Designing an antibody against a Paenibacillus phage tail assembly protein

An arginine stood on a helix in the middle of this site, offering a long arm to lean against and a charged tip for hydrogen bonds. Around it lay hydrophobic side chains and acidic loops. The target was a phage tail assembly protein from Paenibacillus, possibly a single domain of it, and the binder was an antibody Fv. All structures and effects described here came from computation, and none from experiment.

Target sequence: MTEKKTTTPAEAENEGKHVLKFSKPFKFEDQEPITELVFDWDKVNGRKLIALSERLALNDMDSPIKAVNMKFQAAVCAEAAGVPFQLIEELPGGVFGRATAMAQSFLLGLE

Starting antibody: VH: QVQLLQSGAELVRPGASVTLSCKASGYTFTSYAIHWVKQTPVRGLDWIGAFGPSKDEQASNQKVKGRAILTADKSSSTAYMELRSLTSEDSAVYYCTRSSLDPGVAVWGTGTTVTVSS VL: DVLMTQTPLSLPVSLGGQASISCRSSQSVADSSGTNYLEWYLQKPGQSPKLLIYKVSKRSSGVPDRFSGSGSGTDFTLKISRVETEDLGVYYCFQSTRLPFTFGGGTKLEIK

A model of the two together, with the target as the first chain:
Amino acid sequence: MTEKKTTTPAEAENEGKHVLKFSKPFKFEDQEPITELVFDWDKVNGRKLIALSERLALNDMDSPIKAVNMKFQAAVCAEAAGVPFQLIEELPGGVFGRATAMAQSFLLGLE
Amino acid sequence: QVQLLQSGAELVRPGASVTLSCKASGYTFTSYAIHWVKQTPVRGLDWIGAFGPSKDEQASNQKVKGRAILTADKSSSTAYMELRSLTSEDSAVYYCTRSSLDPGVAVWGTGTTVTVSS
Amino acid sequence: DVLMTQTPLSLPVSLGGQASISCRSSQSVADSSGTNYLEWYLQKPGQSPKLLIYKVSKRSSGVPDRFSGSGSGTDFTLKISRVETEDLGVYYCFQSTRLPFTFGGGTKLEIK
């Protein structure tokens, strides 16, 4: 006997938001461990991108914001997922690499 | 872990200069600005200025303009603040902080007490 | 410069009572996208300031849920429910949206 898989309206909406699932739970500070990041790229319009670039320049003196700049990509991830920037910084290296690659795809219009 | 270790207490005479240090560890030093904050019991916390190591860019509060010189040594990951022409009003605890995207000033140094007396 | 005005300057409360601290800015602390980089710090005697709240309402790790922040634009509030002796100290609001970064004048929380 096989069970049919059905998609609820909420599940269909989430599938359009780009989900990054972790292979094992990640604990940030004293918060409950998380098993995924849900990126809502619609929260990151051109005005937000400009504002993030300006904030990084205010707080970061090393280089201008570029589409392939890893720190800017991390900031876009944090904004889209609704998590603190420090959470993205502390991700395991492979998870961080996947997150920033998804942001780069978004920034380059490959999504 | 990000740490900011500040130099020890300073006792100085009026008219002299003092240089305070802030040694950073646990992150890429040139990726973030270092900020300096003054604290007195009466006035509370006052932002002094910031220095970005990659661009040698300084911004400072008008209250200390020309007397506070902010620098850094990238090879030792150490930020410096030189205060010149000291008066008793410069007696304070001085903190260095690292900028952060969120929160904006997340990491505080241990503080250095400067006492200006004759 | 963005001037940050805190009221009251001194706030005596009963143990278990509620405290409310106001922070008003001379201009909006929202960035061009509407984000307010408004923070609250507590400094206990002999210690460096400690972050309580960032982005107006988000609690830092380890901060009890009896601390809450609210507001937007130019008017912000920190509320502390069920005040405990460990809450004593000086509270500062702080904006980091634009240079120069500016602090409020501080509010000393005291137990009656």

Heavy- and light-chain residues carry the prefixes H: and L: and are numbered sequentially along each chain. Residues without a prefix, such as that arginine, R55, belong to the target. Each variant was built on and compared with the template, meaning the best design up to that point.

The first variant combined H:G52F in CDR-H2 with L:K58W in CDR-L2. The glycine had only grazed M61, and the lysine had no steady partner. Predicted binding was greatly improved, and this became the template. H:F52 lay against D60, L:W58 covered V83 and P84, and H:S54 gained a hydrogen bond to D60, although contacts with K71 and a hydrogen bond to E29 were lost. The rings probably buried surface that had gone unused, but their separate shares were unknown.

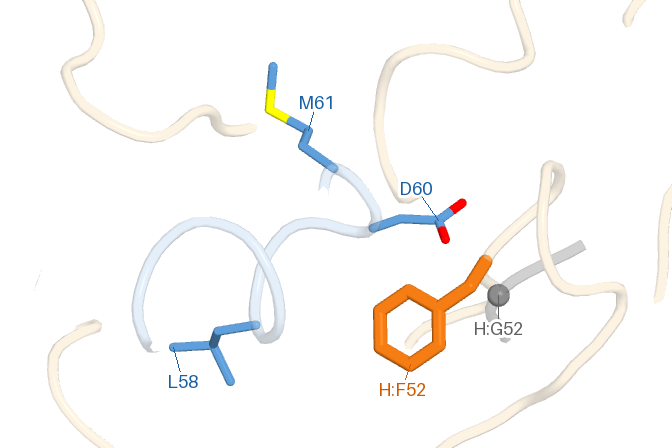
H:G52F near L58, D60 and M61, with the old side chain gray, the new one orange and target residues blue. The close-ups each come from a single predicted structure, whose polar contacts are dashed; only those that persist from model to model count as bonds in the text.

H:F52Y and L:W58N revisited both rings, which rested on D60 and on V83 and P84, respectively. The pair was predicted to diminish binding. The tyrosine still met D60, but the asparagine made no lasting contact, and H:D102 lost a hydrogen bond to the F85 backbone. Uncovering the hydrophobic patch was a likely cost, though the added hydroxyl could also have mattered.

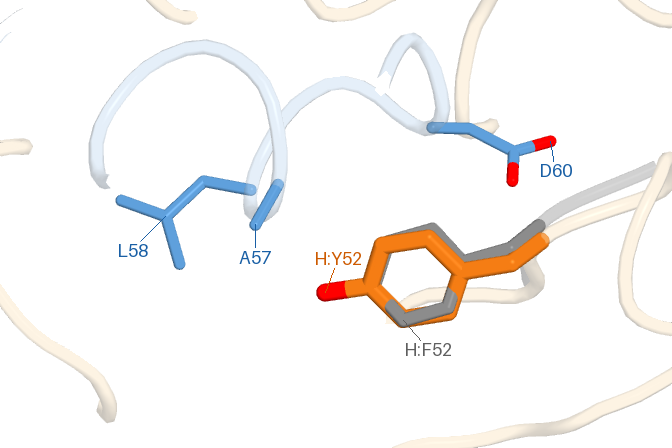
H:F52Y beside A57, L58 and D60.

H:S54T altered a serine that hydrogen-bonded to D60 through both backbone and side chain, while L:F101Y altered a CDR-L3 residue that brushed L58. Predicted binding was essentially unchanged, and the template stayed. Threonine kept the bonds to D60, as its hydroxyl would suggest, and tyrosine remained at the edge of L58.

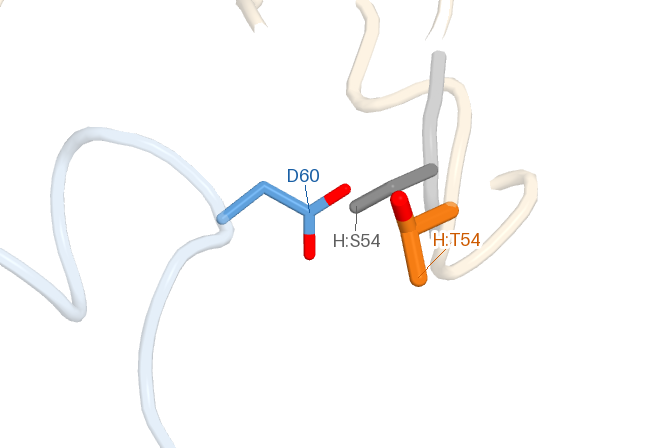
H:S54T next to D60.

H:G104V replaced a CDR-H3 glycine with no regular target contact, and L:Y37N replaced a CDR-L1 tyrosine lying against R55. This variant ranked worse. The asparagine still reached R55, and the valine skimmed R55 and N59. H:S99 gained contact with N59, while H:D102 traded its bond to the F85 backbone for a salt bridge with R55. An aromatic face may have suited the arginine better than a small amide, or the valine may have disturbed the loop.

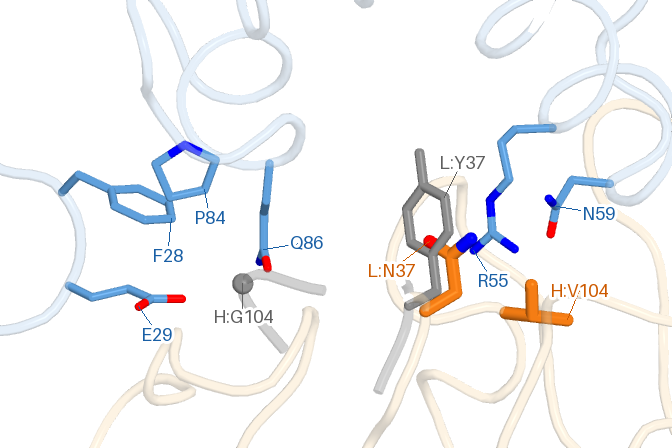
L:Y37N and H:G104V, with target residues including R55, N59 and P84.

H:S99T and H:L101I both fell in CDR-H3. The serine had lightly touched N59, while the leucine sat among R55, L56, N59, M61 and F85 and made a backbone hydrogen bond to R55. The pair was predicted to be harmless but brought no gain. Threonine behaved like serine, and isoleucine kept the leucine's contacts except for N59. This largely hydrophobic pocket apparently tolerated a change in branching.

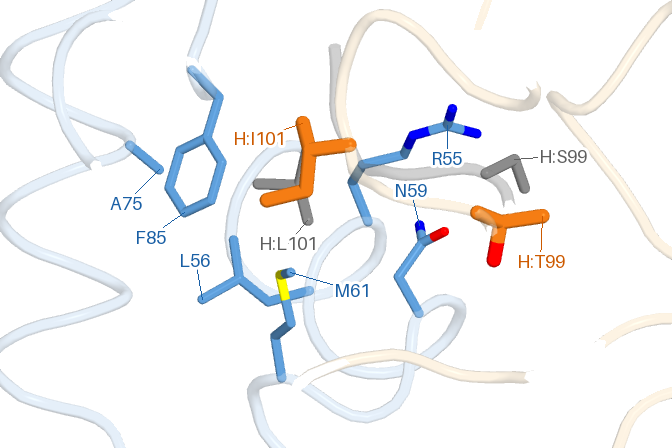
H:L101I and H:S99T among R55, L56, N59, M61 and F85.

L:S32P changed a CDR-L1 serine in glancing contact with R47, A51 and E54. Predicted binding stayed about the same. Proline only grazed R47, suggesting that the serine had contributed little and that the loop could accept a more rigid residue.

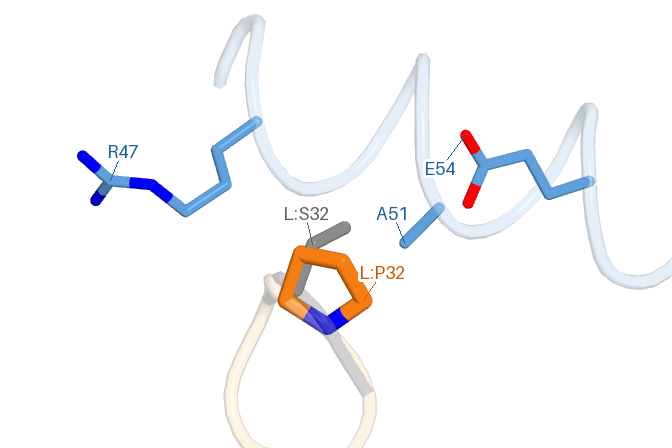
L:S32P near R47, A51 and E54.

H:F52I exchanged the ring resting on D60 for a branched aliphatic side chain. It was predicted to be harmful. Isoleucine also rested on D60, so the contacts did not explain the difference. Since this substitution came alone, it suggested that hydrophobicity was not enough here and that phenylalanine's size or flat shape mattered.

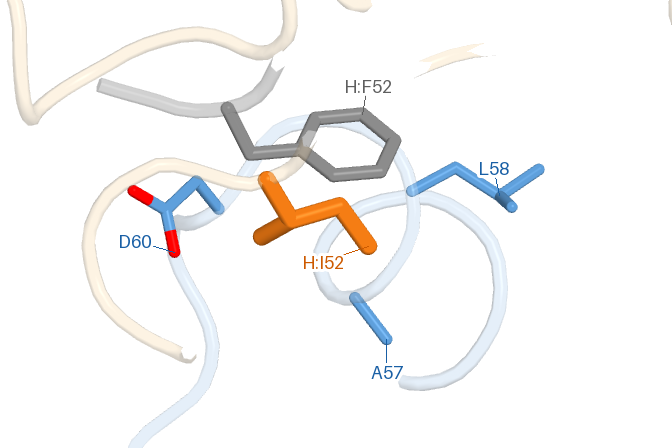
H:F52I beside A57, L58 and D60.

H:Y32S shortened a CDR-H1 tyrosine that hydrogen-bonded to E89. Predicted binding was sharply reduced. Serine had no stable contact with the target. Both residues carry a hydroxyl, but presumably only the tyrosine could hold it far enough out to meet the glutamate, filling the intervening space with its ring.

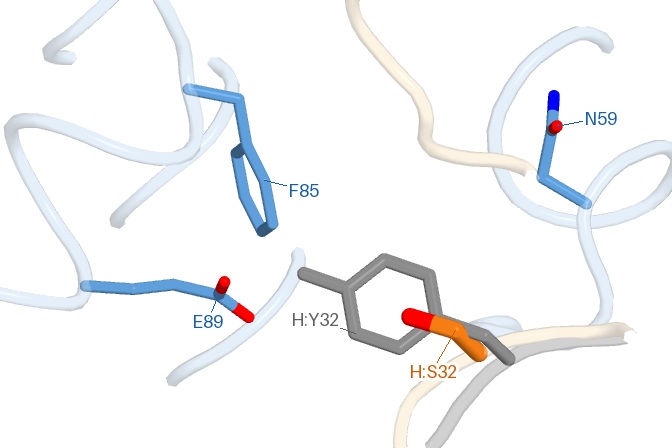
H:Y32S with N59, F85 and E89.

H:F52N put an amide in place of the ring on D60, and L:S32Y enlarged the serine at the fringe of R47, A51 and E54. The variant ranked worse. The asparagine touched and hydrogen-bonded to D60, and the tyrosine settled against R47 and I50, but H:S54 lost its backbone bond to D60. The result fitted a preference for phenylalanine at H:52, without ruling out a cost from the tyrosine. New contacts did not guarantee a better design.

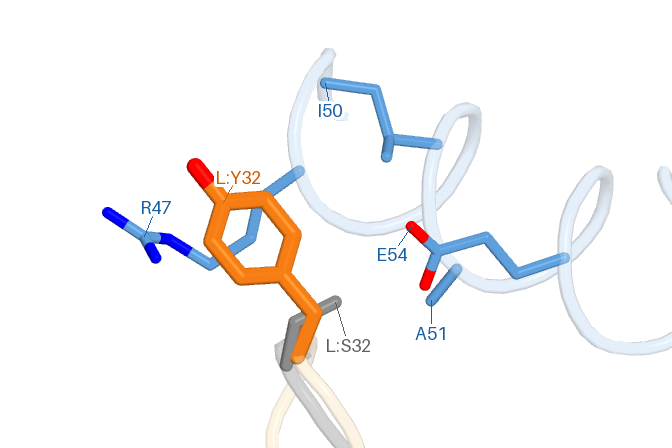
L:S32Y near R47, I50, A51 and E54.

H:D102N and H:V105A were made together in CDR-H3. The aspartate lay against F85 and hydrogen-bonded to its backbone, whereas the valine had no persistent contact. Together they were predicted to diminish binding. The asparagine merely brushed F85 and Q86, and the alanine made no steady contact either. A carboxylate accepts a hydrogen bond from a backbone NH more strongly than an amide does, which may explain the loss, although the valine might have supported the loop from within.

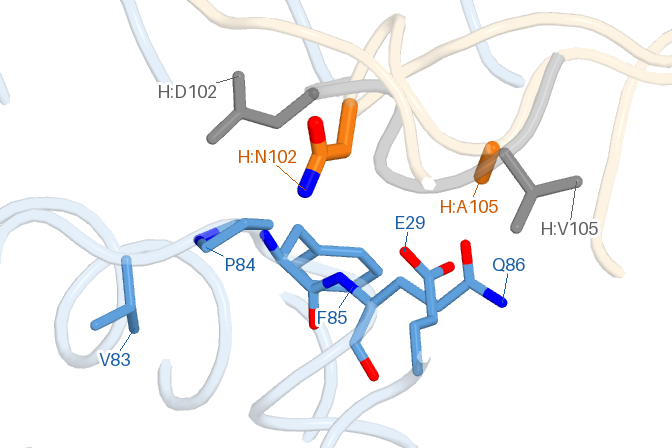
H:D102N and H:V105A, with V83, P84, F85 and Q86.

H:P53K replaced a CDR-H2 proline that made only faint contact with D60. It was predicted to boost binding and was carried forward into the template. The lysine formed a salt bridge and a backbone hydrogen bond with D60, and H:F52 now leaned on L58. Proline has no backbone NH to donate, so the gain could have come from the new main chain as well as from the positive charge.

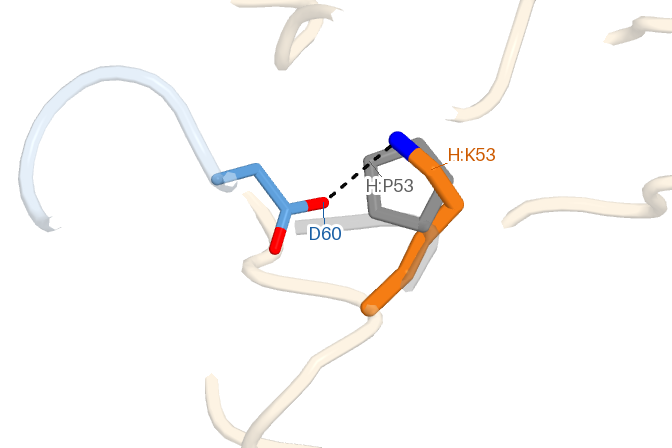
H:P53K at D60, with the previous binder laid onto the new pose.

H:A33S changed a CDR-H1 alanine bordering N59 and D60, and L:Y37D changed the tyrosine against R55. This variant ranked far worse. The complex could not be modelled reliably, so no new contacts could be read. An aspartate near an arginine looks attractive on paper, yet both variants that removed this tyrosine fared poorly. That hinted at a need for the ring, though each carried another substitution.

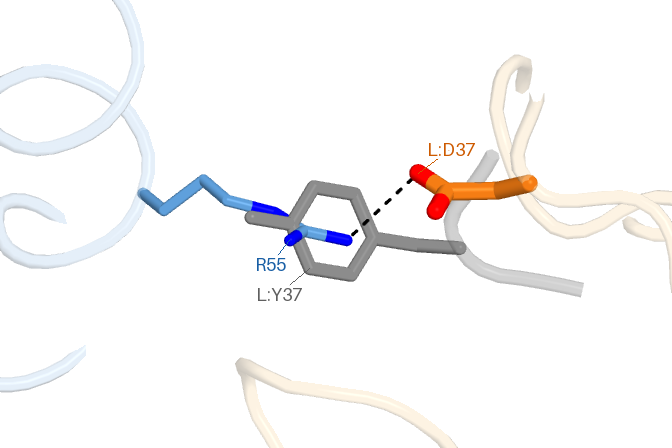
L:Y37D with R55.

L:D31E lengthened a CDR-L1 aspartate that skimmed A51, while L:S61P replaced a CDR-L2 serine resting on E29. Predicted binding was reduced. The glutamate lightly touched K48 and A51, and the proline still rested on E29. Such similar contacts offered no clear explanation.

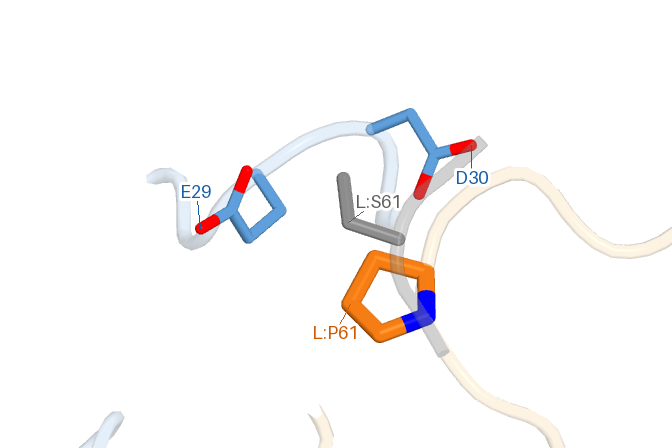
L:S61P beside E29 and D30.

H:P103N altered a CDR-H3 proline without a steady partner, and L:S96N altered a CDR-L3 serine that bonded to R55 through both backbone and side chain. The variant ranked level with the template, which was retained. L:N96 preserved the bonds to R55 and H:N103 grazed R55 and N59, while H:F52 lost contact with D60. Either small polar side chain seemed able to serve the arginine from L:96.

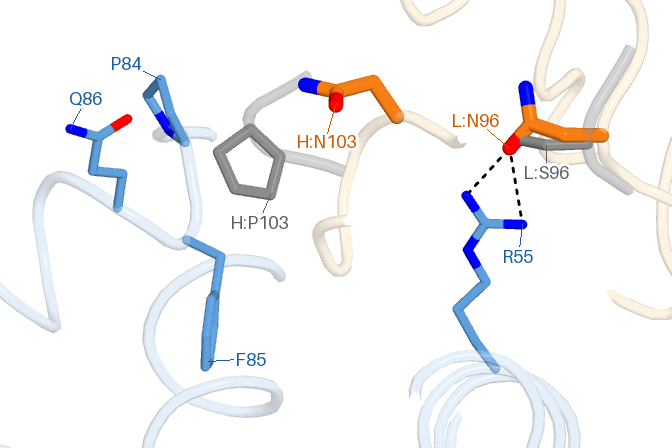
L:S96N and H:P103N, with R55, P84, F85 and Q86.

H:K53N replaced the lysine that held D60 by a salt bridge and a backbone hydrogen bond, and H:P103H replaced the same unengaged proline in CDR-H3. Predicted binding was about unchanged, so neither was kept. Asparagine retained the backbone bond without the salt bridge, and histidine just reached R55. Unless the histidine made up for a loss, the earlier gain at H:53 probably owed more to removing proline than to adding charge.

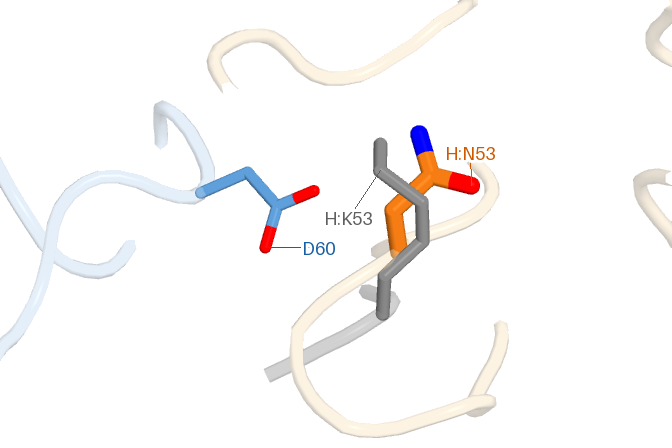
H:K53N next to D60.

H:L101F enlarged the leucine nestled against R55, L56 and F85, and L:D31N neutralized the aspartate at the edge of A51. The pair was predicted to be helpful and gave a new template. The phenylalanine kept the leucine's partners, also reached N59 and A75, and made backbone hydrogen bonds to R55 and N59. H:Y32 gained closer contact with E89, while L:N31 still only skimmed A51. Fuller occupation of the pocket was the likelier cause, though the substitutions were not tested separately.

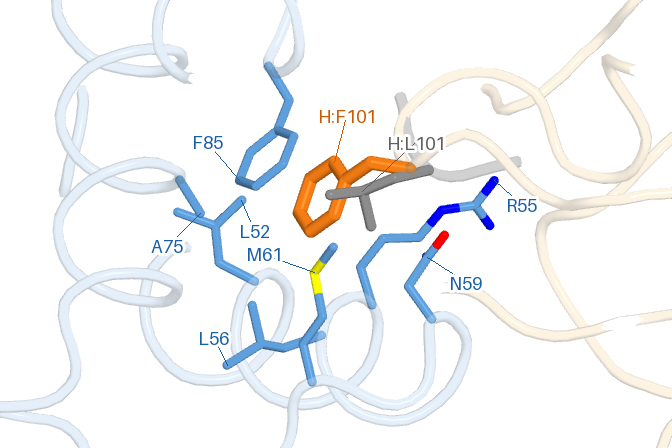
H:L101F among L52, R55, L56, N59, M61, A75 and F85.

This was the best design overall. It carried H:G52F, H:P53K, H:L101F, L:D31N and L:K58W, ranked far better than the start, and had a confidently predicted interface.

Final antibody: VH: QVQLLQSGAELVRPGASVTLSCKASGYTFTSYAIHWVKQTPVRGLDWIGAFFKSKDEQASNQKVKGRAILTADKSSSTAYMELRSLTSEDSAVYYCTRSSFDPGVAVWGTGTTVTVSS VL: DVLMTQTPLSLPVSLGGQASISCRSSQSVANSSGTNYLEWYLQKPGQSPKLLIYKVSWRSSGVPDRFSGSGSGTDFTLKISRVETEDLGVYYCFQSTRLPFTFGGGTKLEIK

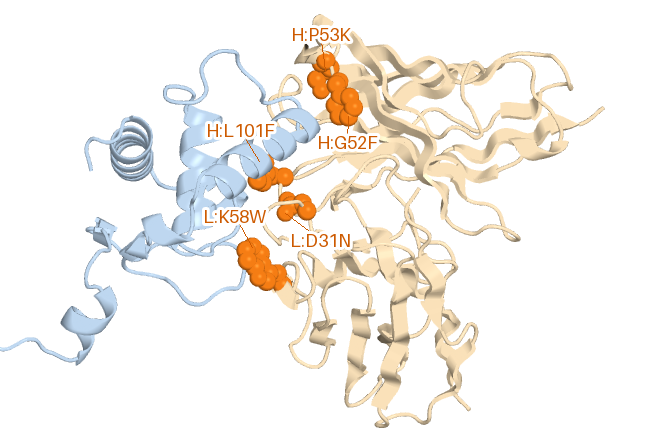
The final complex, with the target pale blue, the binder pale orange and the side chains that differ from the start as orange spheres.

The predictions favored aromatic side chains at several points on this target. Tyrosine at H:32, reaching E89, and phenylalanine at H:52, beside L58 and D60, had the most direct support. Paired substitutions also pointed to phenylalanine at H:101 for the pocket lined by L56, A75 and F85, tryptophan at L:58 over V83 and P84, and tyrosine at L:37 against R55.

The favored polar groups were a free backbone NH at H:53 and a small hydroxyl side chain at H:54 for D60, serine or asparagine at L:96 for R55, and probably aspartate at H:102 for the F85 backbone. L:S33 and L:T35 hydrogen-bonded to K48 but were never varied. The predictions argued against proline at H:53 and against trading the interface rings for smaller residues, even ones that promised a hydrogen bond or a complementary charge.